Nanobody variants against a CENP-V/GFA domain-containing protein

The target is a CENP-V/GFA domain-containing protein from Pseudomonadota.

Target sequence: MIYRGACHCGAVHAEYETNQPVRLRHDGCGFCSSRGVKSASDPEGRLTLTSSQSFNRYRFGHKTTDFLICPDCGTYVATHMQGPHGPIGVINVVGLQIGALKHLPATLTSLEGESAEERLMRRAARWTPMTLREIGR

Starting nanobody, numbered sequentially rather than by an antibody scheme: QLQLQESGPGLVKPSETLSLTCTVSGGPSISGGYALGWIRQPPGKGLEWIGHIYASGRALYEPSLENRVTISVDTSKNQFSLKLSSVTAADTAVYYCARIDFETARYHRGQGTLVTVSS

Backbone model:
């Protein structure tokens, strides 16, 4: 199944390929909760983001991953970092207005007390192999 | 409570195969997906990810180890294993097994077992 979406202004497009049922989650951190983020990932799937411009890249907390933000409309679209097999990330299905997904219920996830080791294992295990295509750099 | 326990030989000769088993016991049923994996910590160094295997049977391995490593699952015994072939002294480390439950994001790790590669 390939799910497609875009940020509010259309400058960022996403293709999310997965053969698994999509399970949405809420991260309880202030960044995600204030934006109503619903996140999805599939370590056996594929995420491609295409942008007509360079992303704004925001880091906070442990500063171990980029939160990719459209420079024009300010939509948070996905996380991005280097994993053991190349770039990996998590899609924000609400920000990308993915109609088939954005209204599905999401489970609250707590990462309170997570060590650096646990974070490495979790991201390597759960996040989606990812490609960024920034057209017109 | 979900428990993970590593077992296997603590001493392995160079060029032989390192073989460890992780026994998973206790804990509630898990809905959703999971990953079963191995990490290691060589003496005086940081943690190194070895690989994971998913419920689908697909495995992902650290690229530098990919040609020497196999992770497999025996669901009938609630066990999964690590085999690392052609070992050298560089493979001496504390080895940990782990389970990541995707829905809860809970991380469960064994206590670790030291494996020494020595002639």
């Amino acid at each position: 199944m390939i799910y497609r979406g875009a940020c509010h202004c259309g400058a960022v497009h996403a293709e999310y390929e997965t053969n698994q049922p999509v399970r949405l989650r809420h991260d309880g951190c202030g960044f995600c909760s204030s934006r109503g983020v619903k996140s999805a990932s599939d370590p056996e799937g594929r995420l491609t983001l295409t942008s007509s411009q360079s992303f704004n890249r925001y880091r906070f907390g442990h500063k171990t991953t980029d939160f990719l933000i459209c420079p024009d409309c300010g939509t948070y679209v996905a996380t991005h970092m280097q994993g053991p097999h190349g770039p990996i990330g998590v899609i924000n299905v609400v920000g990308l207005q993915i109609g088939a997904l954005k209204h599905l219920p999401a489970t609250l996830t707590s990462l309170e007390g997570e060590s650096a080791e646990e974070r490495l294992m979790r991201r390597a295990a759960r996040w989606t192999p990812m490609t960024l295509r920034e057209i017109g750099r | 409570q979900l428990q993970l326990q590593e077992s296997g030989p603590g001493l392995v000769k160079p060029s032989e195969t390192l073989s460890l088993t992780c026994t998973v016991s206790g804990g509630p049923s898990i809905s959703g997906g999971y990953a079963l994996g191995w990490i290691r910590q060589p003496p005086g160094k940081g943690l190194e990810w070895i690989g994971h295997i998913y419920a689908s049977g697909r495995a992902l391995y650290e690229p530098s180890l990919e040609n020497r490593v196999t992770i497999s699952v025996d669901t009938s015994k609630n066990q999964f294993s690590l085999k690392l072939s052609s070992v050298t002294a560089a493979d001496t480390a504390v080895y940990y097994c782990a389970r990541i439950d995707f829905e809860t994001a809970r991380y469960h790790r064994g206590q670790g077992t030291l494996v020494t590669v020595s002639s």

All structures and binding outcomes here are computed predictions, and none has been measured in an experiment.

Round 1. In the binder's CDR3, Y107 rests against E118 and M121 of a target helix. Does the mutation Y107L damage the interface? Prediction: No, binding likely holds. Leucine reaches the same two residues, suggesting that the aromatic ring is dispensable. Elsewhere, binder W49 meets target M121 and binder R58 hydrogen-bonds to the backbone of target P43, while binder P63 loses contact with target H85. The starting design remains the incumbent, the best so far.

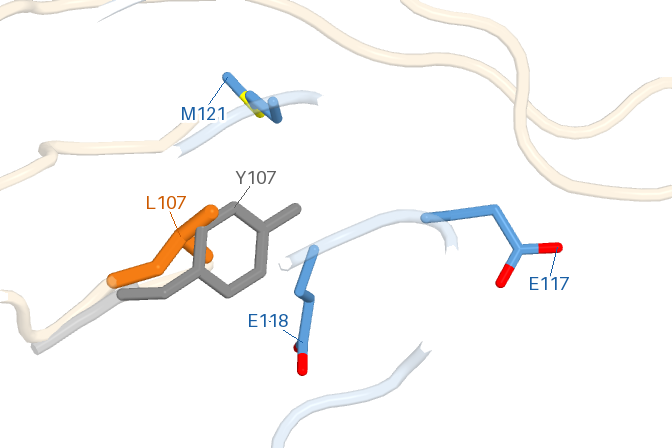
Y107L beside target E117, E118 and M121, with the old side chain gray, the new one orange and target residues blue. Dashes in these pictures mark polar contacts in a single prediction; the text goes by what most predictions agree on, which may be fewer bonds.

Round 2. Binder Y54, in CDR2, lies against target loop residues P43 and E44 and hydrogen-bonds to the backbone of target A125. Is it true that the Y54W variant and the incumbent bind about equally? Prediction: False; the variant binds better. Tryptophan keeps the hydrogen bond and the P43 contact, and here packs against A125 in place of E44. Its larger ring probably bridges the target's loop and helix more fully. Y54W is carried forward.

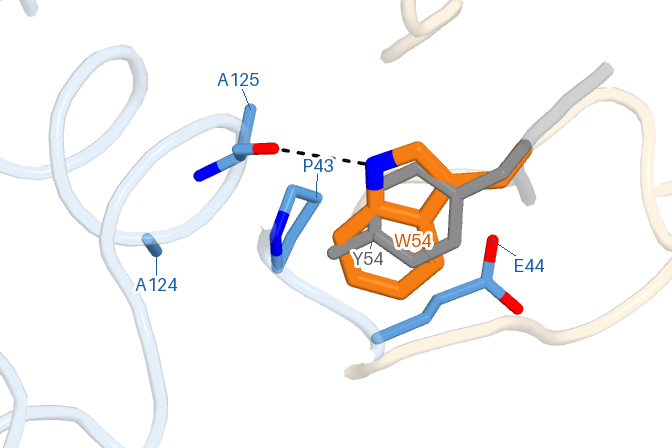
Y54W with target P43, E44, A124 and A125.

Round 3. Binder W54 now spans target P43 and A125, bonding to the latter's backbone. Does W54F cost anything in binding? Prediction: Yes, binding weakens. Phenylalanine touches target P43 and E44 but gives up both interactions with A125. Its ring is smaller and has no hydrogen-bond donor, either of which could explain the loss. The incumbent keeps W54.

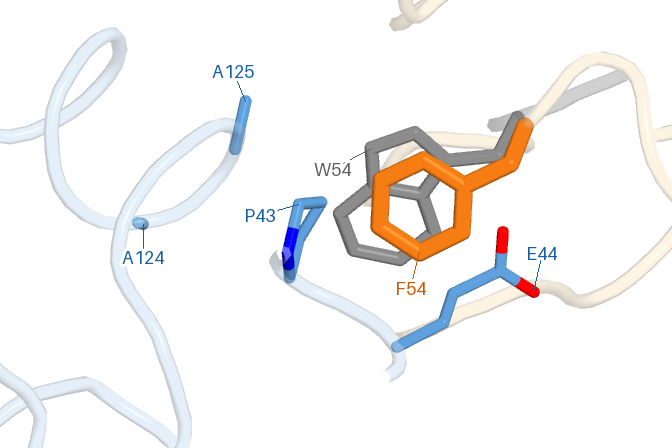
W54F with target P43, E44, A124 and A125.

Round 4. A105, in the binder's CDR3, only grazes target L111 and R126. True or false: relative to the incumbent, A105D would favor binding? Prediction: True. Aspartate forms a salt bridge with target R126. The gain probably comes from placing a negative charge beside an arginine to which alanine offers very little. A105D joins the incumbent.

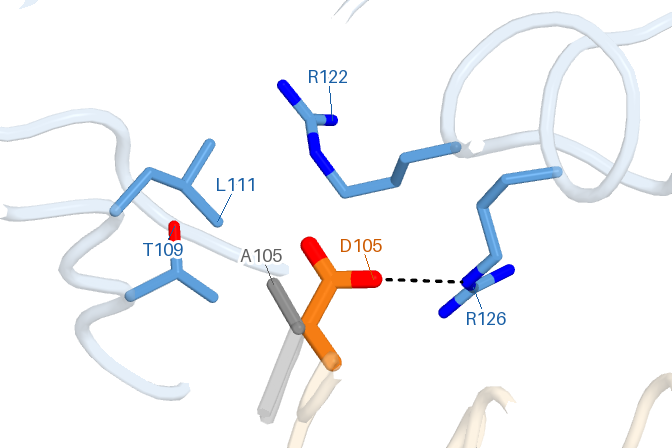
A105D among target T109, L111, R122 and R126.

Round 5. Binder F102, also in CDR3, contacts target P43, A125 and R126, and its backbone hydrogen-bonds to R126. Does F102E improve recognition of the target? Prediction: No, recognition worsens. Glutamate keeps the R126 interactions and forms a salt bridge with target R23, while binder I100 also meets R126. However, the contacts with P43 and A125 disappear, and the new charge pair apparently cannot replace that nonpolar packing. F102 stays.

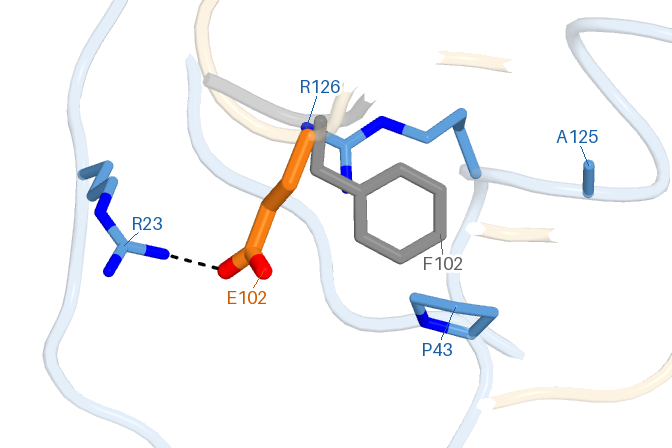
F102E with target R23, P43, A125 and R126.

Round 6. F102Y adds a hydroxyl to the binder ring that sits against target P43, A125 and R126. How does this variant compare with the incumbent? Prediction: It binds less well. Tyrosine retains the packing and backbone bond with R126 but loses P43 and A125. Binder I100 and D105 gain contacts with target R126 and R25, respectively. The hydroxyl may fit poorly and displace the ring, and the mutation is dropped.

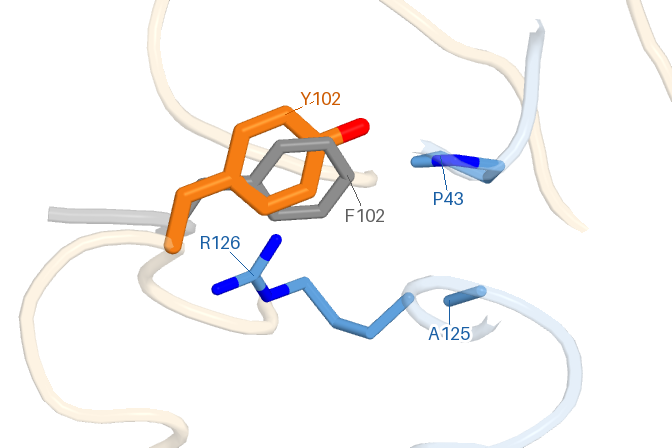
F102Y with target P43, A125 and R126.

Round 7. In the incumbent, binder Y107 leans on target E118. Does Y107H harm the interface? Prediction: No, binding likely holds. Histidine only brushes target E118 and M121, so tyrosine's packing here seems to contribute little, in keeping with the tolerance for leucine in round 1. The incumbent is unchanged.

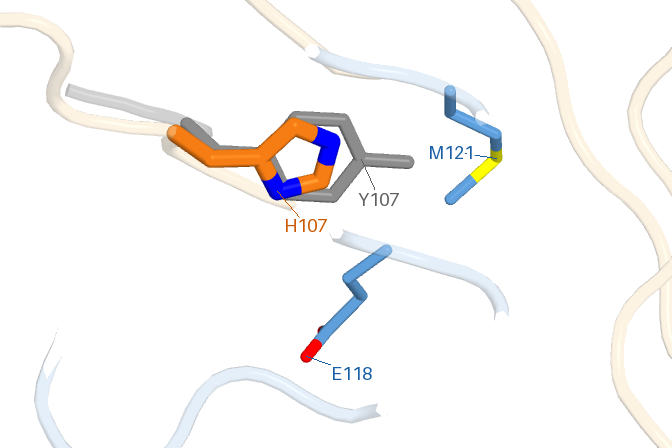
Y107H beside target E118 and M121.

Round 8. The incumbent's W54 covers target P43, E44 and A125 and bonds to the A125 backbone. Is it true that the W54S variant binds about as well? Prediction: False; it binds far worse. Serine makes only a glancing contact with E44, and binder F102 also loses target P43. Although serine can donate a hydrogen bond, it is probably too short to reach the helix. W54 is retained.

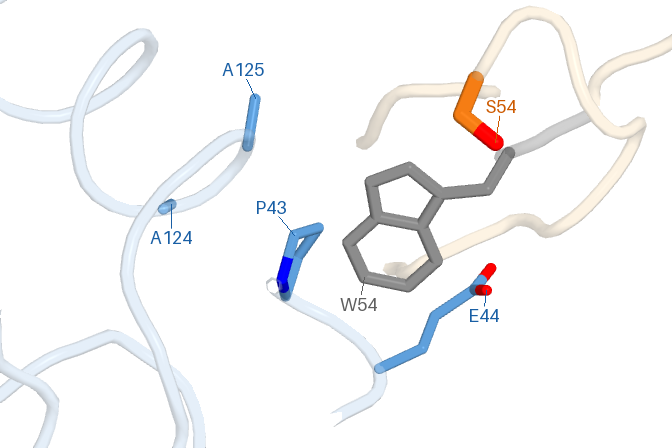
W54S with target P43, E44, A124 and A125.

Round 9. W54A leaves just a methyl group where the binder's indole meets target P43, E44 and A125. Is there a cost in binding? Prediction: Yes, a large one. Alanine scarcely reaches E44, and the bond to A125 is gone. With polar serine and nonpolar alanine faring alike, the missing ring is the likely cause. The incumbent stands.

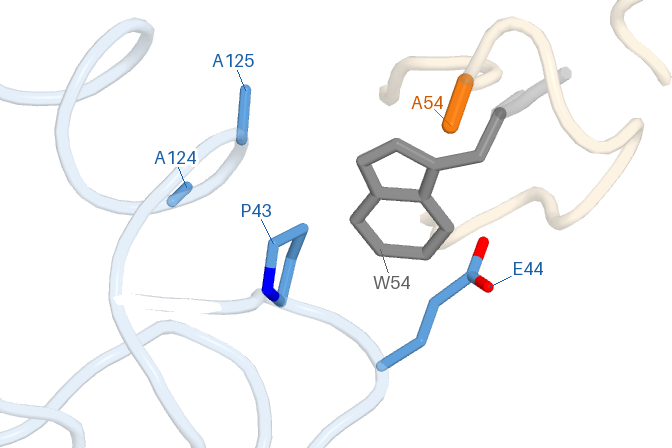
W54A with target P43, E44, A124 and A125.

Round 10. S56, in the binder's CDR2, hydrogen-bonds to target E44. True or false: S56Y would favor binding over the incumbent? Prediction: False; it would strongly disfavor binding. The variant cannot be placed reliably on the target, so its contacts offer no explanation. One possibility is that a bulky ring does not fit where serine approaches the target loop. S56 stays.

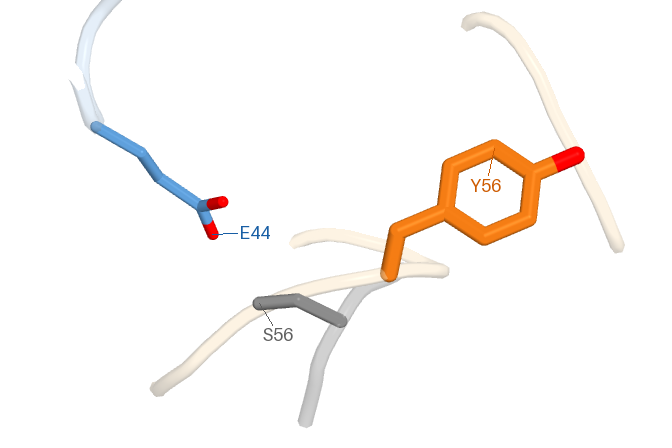
S56Y shown with target E44.

Round 11. F102W enlarges the binder's CDR3 ring that contacts target P43, A125 and R126. Does it confer better recognition? Prediction: No, recognition worsens. Tryptophan holds P43, R126 and the backbone bond, and binder I100 gains contact with target R126. Like glutamate and tyrosine, though, it loses A125, which suggests that phenylalanine's shape suits this site best of the four. The incumbent keeps F102.

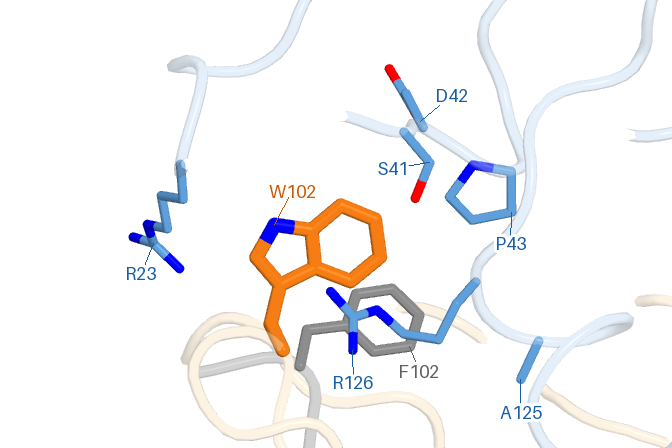
F102W among target R23, S41, D42, P43, A125 and R126.

Round 12. Binder Y61, in CDR2, uses its backbone to hydrogen-bond to target loop residue H85. Following Y61Q, how does the binder compare with the incumbent? Prediction: It binds comparably. Glutamine makes the same bond, and the exchange is probably tolerated because the contact belongs to the main chain. The mutation is not adopted.

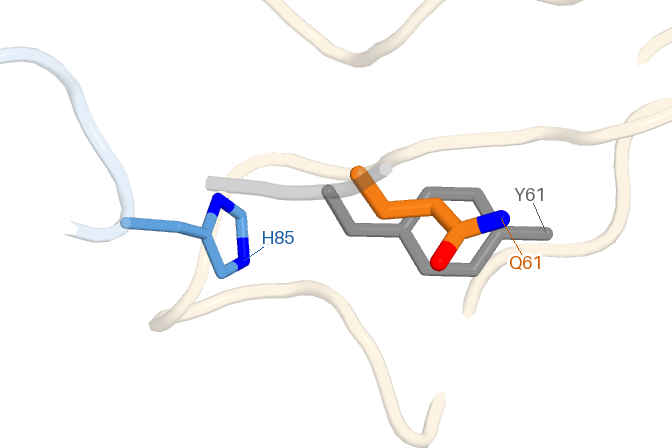
Y61Q beside target H85.

Round 13. H52, in the binder's CDR2, sits against A125 of the target helix. Does H52F damage the interface? Prediction: No, binding is likely maintained. Phenylalanine touches target M121 as well as A125, and binder D105 meets target R25. These additions bring no clear predicted benefit, so extra contact alone is an unreliable guide. H52 remains.

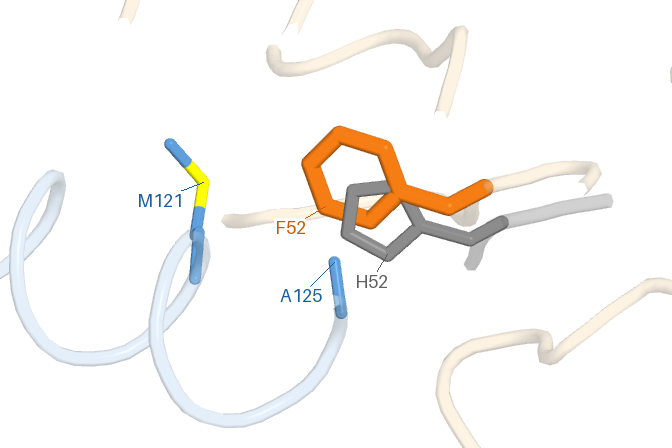
H52F with target M121 and A125.

Round 14. Binder L60, another CDR2 residue, packs against target H85. Is it true that the L60F variant and the incumbent bind about equally? Prediction: False; the variant binds far worse. No dependable arrangement of the complex emerges. The larger, rigid ring may crowd a space that accommodates leucine, but there are no trustworthy contacts to confirm this. L60 is kept.

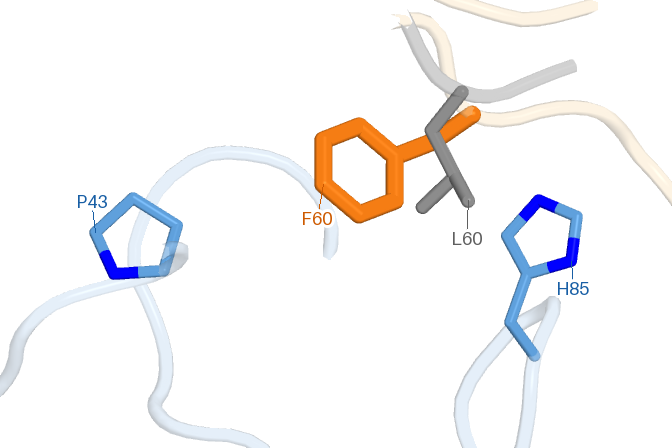
L60F shown with target P43 and H85.

Round 15. In the binder's CDR3, I100 only skims target M121, R122 and A125, while Y107 rests on target E118. Does I100L+Y107L cost anything in binding? Prediction: No, it gains binding. L100 settles against R122 and A125, and L107 against E118 and M121, although binder F102 loses its backbone bond to target R126. Closer packing along the helix is a plausible reason. Y107L alone is neutral in an earlier background and I100L is untested alone, so the credit goes to the pair. Both enter the incumbent.

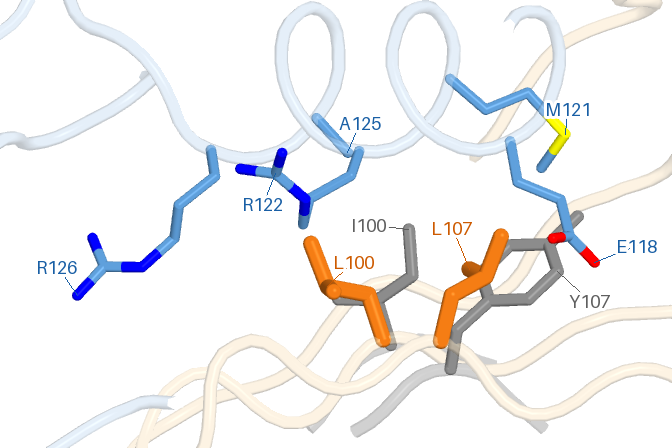
I100L+Y107L with target E118, M121, R122, A125 and R126.

Round 16. Binder H52 now contacts target A124 and A125, and binder S56 bonds to target E44. True or false: H52T+S56N, both in CDR2, would favor binding? Prediction: False; the pair would greatly disfavor it. Threonine touches only A125, while asparagine preserves the E44 bond. Binder D105 gains a salt bridge with target R122, but binder W54 and P63 lose target E44 and H85, respectively. The loop may sit less snugly, though neither mutation can be blamed separately. Both are discarded.

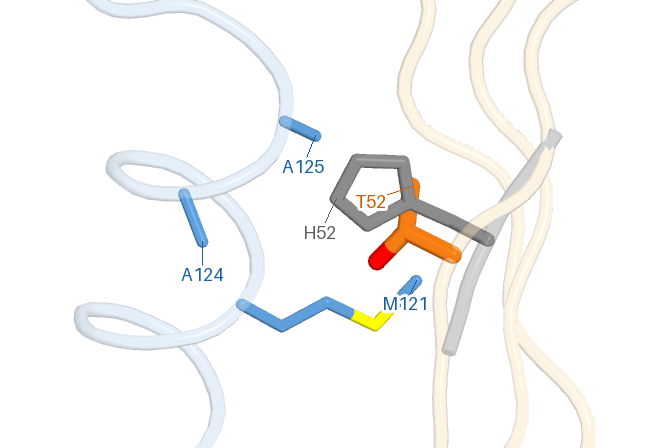
H52T with target M121, A124 and A125.

Round 17. S56V puts a branched, nonpolar side chain in place of the binder serine that bonds to target E44. Does it improve recognition? Prediction: No, recognition worsens sharply. Valine makes no consistent contact with the target. Binder L100 loses target A125 and binder F102 loses target P43, although F102 regains its backbone bond to target R126 and binder D105 touches target R122. The missing hydroxyl and added bulk may both matter. The incumbent keeps S56.

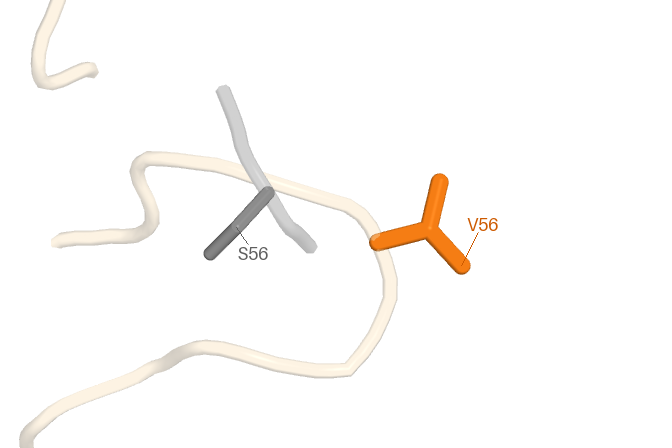
S56V, with the previous binder superimposed on the new pose.

The best design overall is the incumbent from round 15, which carries Y54W+I100L+A105D+Y107L. It is predicted to bind far better than the start, and its interface is modelled with confidence.

Final sequence: QLQLQESGPGLVKPSETLSLTCTVSGGPSISGGYALGWIRQPPGKGLEWIGHIWASGRALYEPSLENRVTISVDTSKNQFSLKLSSVTAADTAVYYCARLDFETDRLHRGQGTLVTVSS

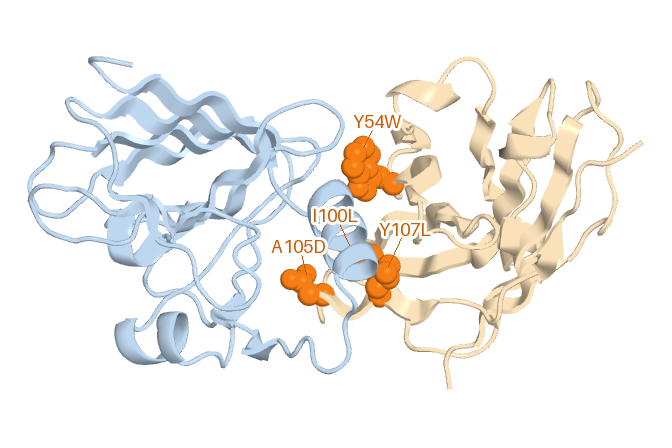
The whole final complex, with the target pale blue, the binder pale orange and side chains that differ from the start as orange spheres.

What does this target want from a binder? The predictions favor one that grips both the target's P43–E44 loop and its helix from E117 to R126. In CDR2, binder position 54 does best with tryptophan, a large ring that spans the two and donates a hydrogen bond. Tyrosine and phenylalanine are predicted to be weaker, and serine and alanine far weaker. Nearby, the predictions favor a small hydrogen-bonding serine at 56 and leucine at 60. They argue strongly against tyrosine or valine at 56, phenylalanine at 60 and the combination H52T+S56N.

In CDR3, they favor phenylalanine at 102 over charged, hydroxylated or larger replacements, aspartate at 105 to pair with target R25 and R126, and leucines at 100 and 107 together along the helix. The final model also has salt bridges from binder R58, E103 and R109 to target E44, R23 and E118, respectively, though no round tests them. Y61Q, H52F and single mutations at binder position 107 leave predicted binding about the same. A new contact is not enough by itself: the favored mutations add packing or a matching charge while keeping the binder's hold on both loop and helix.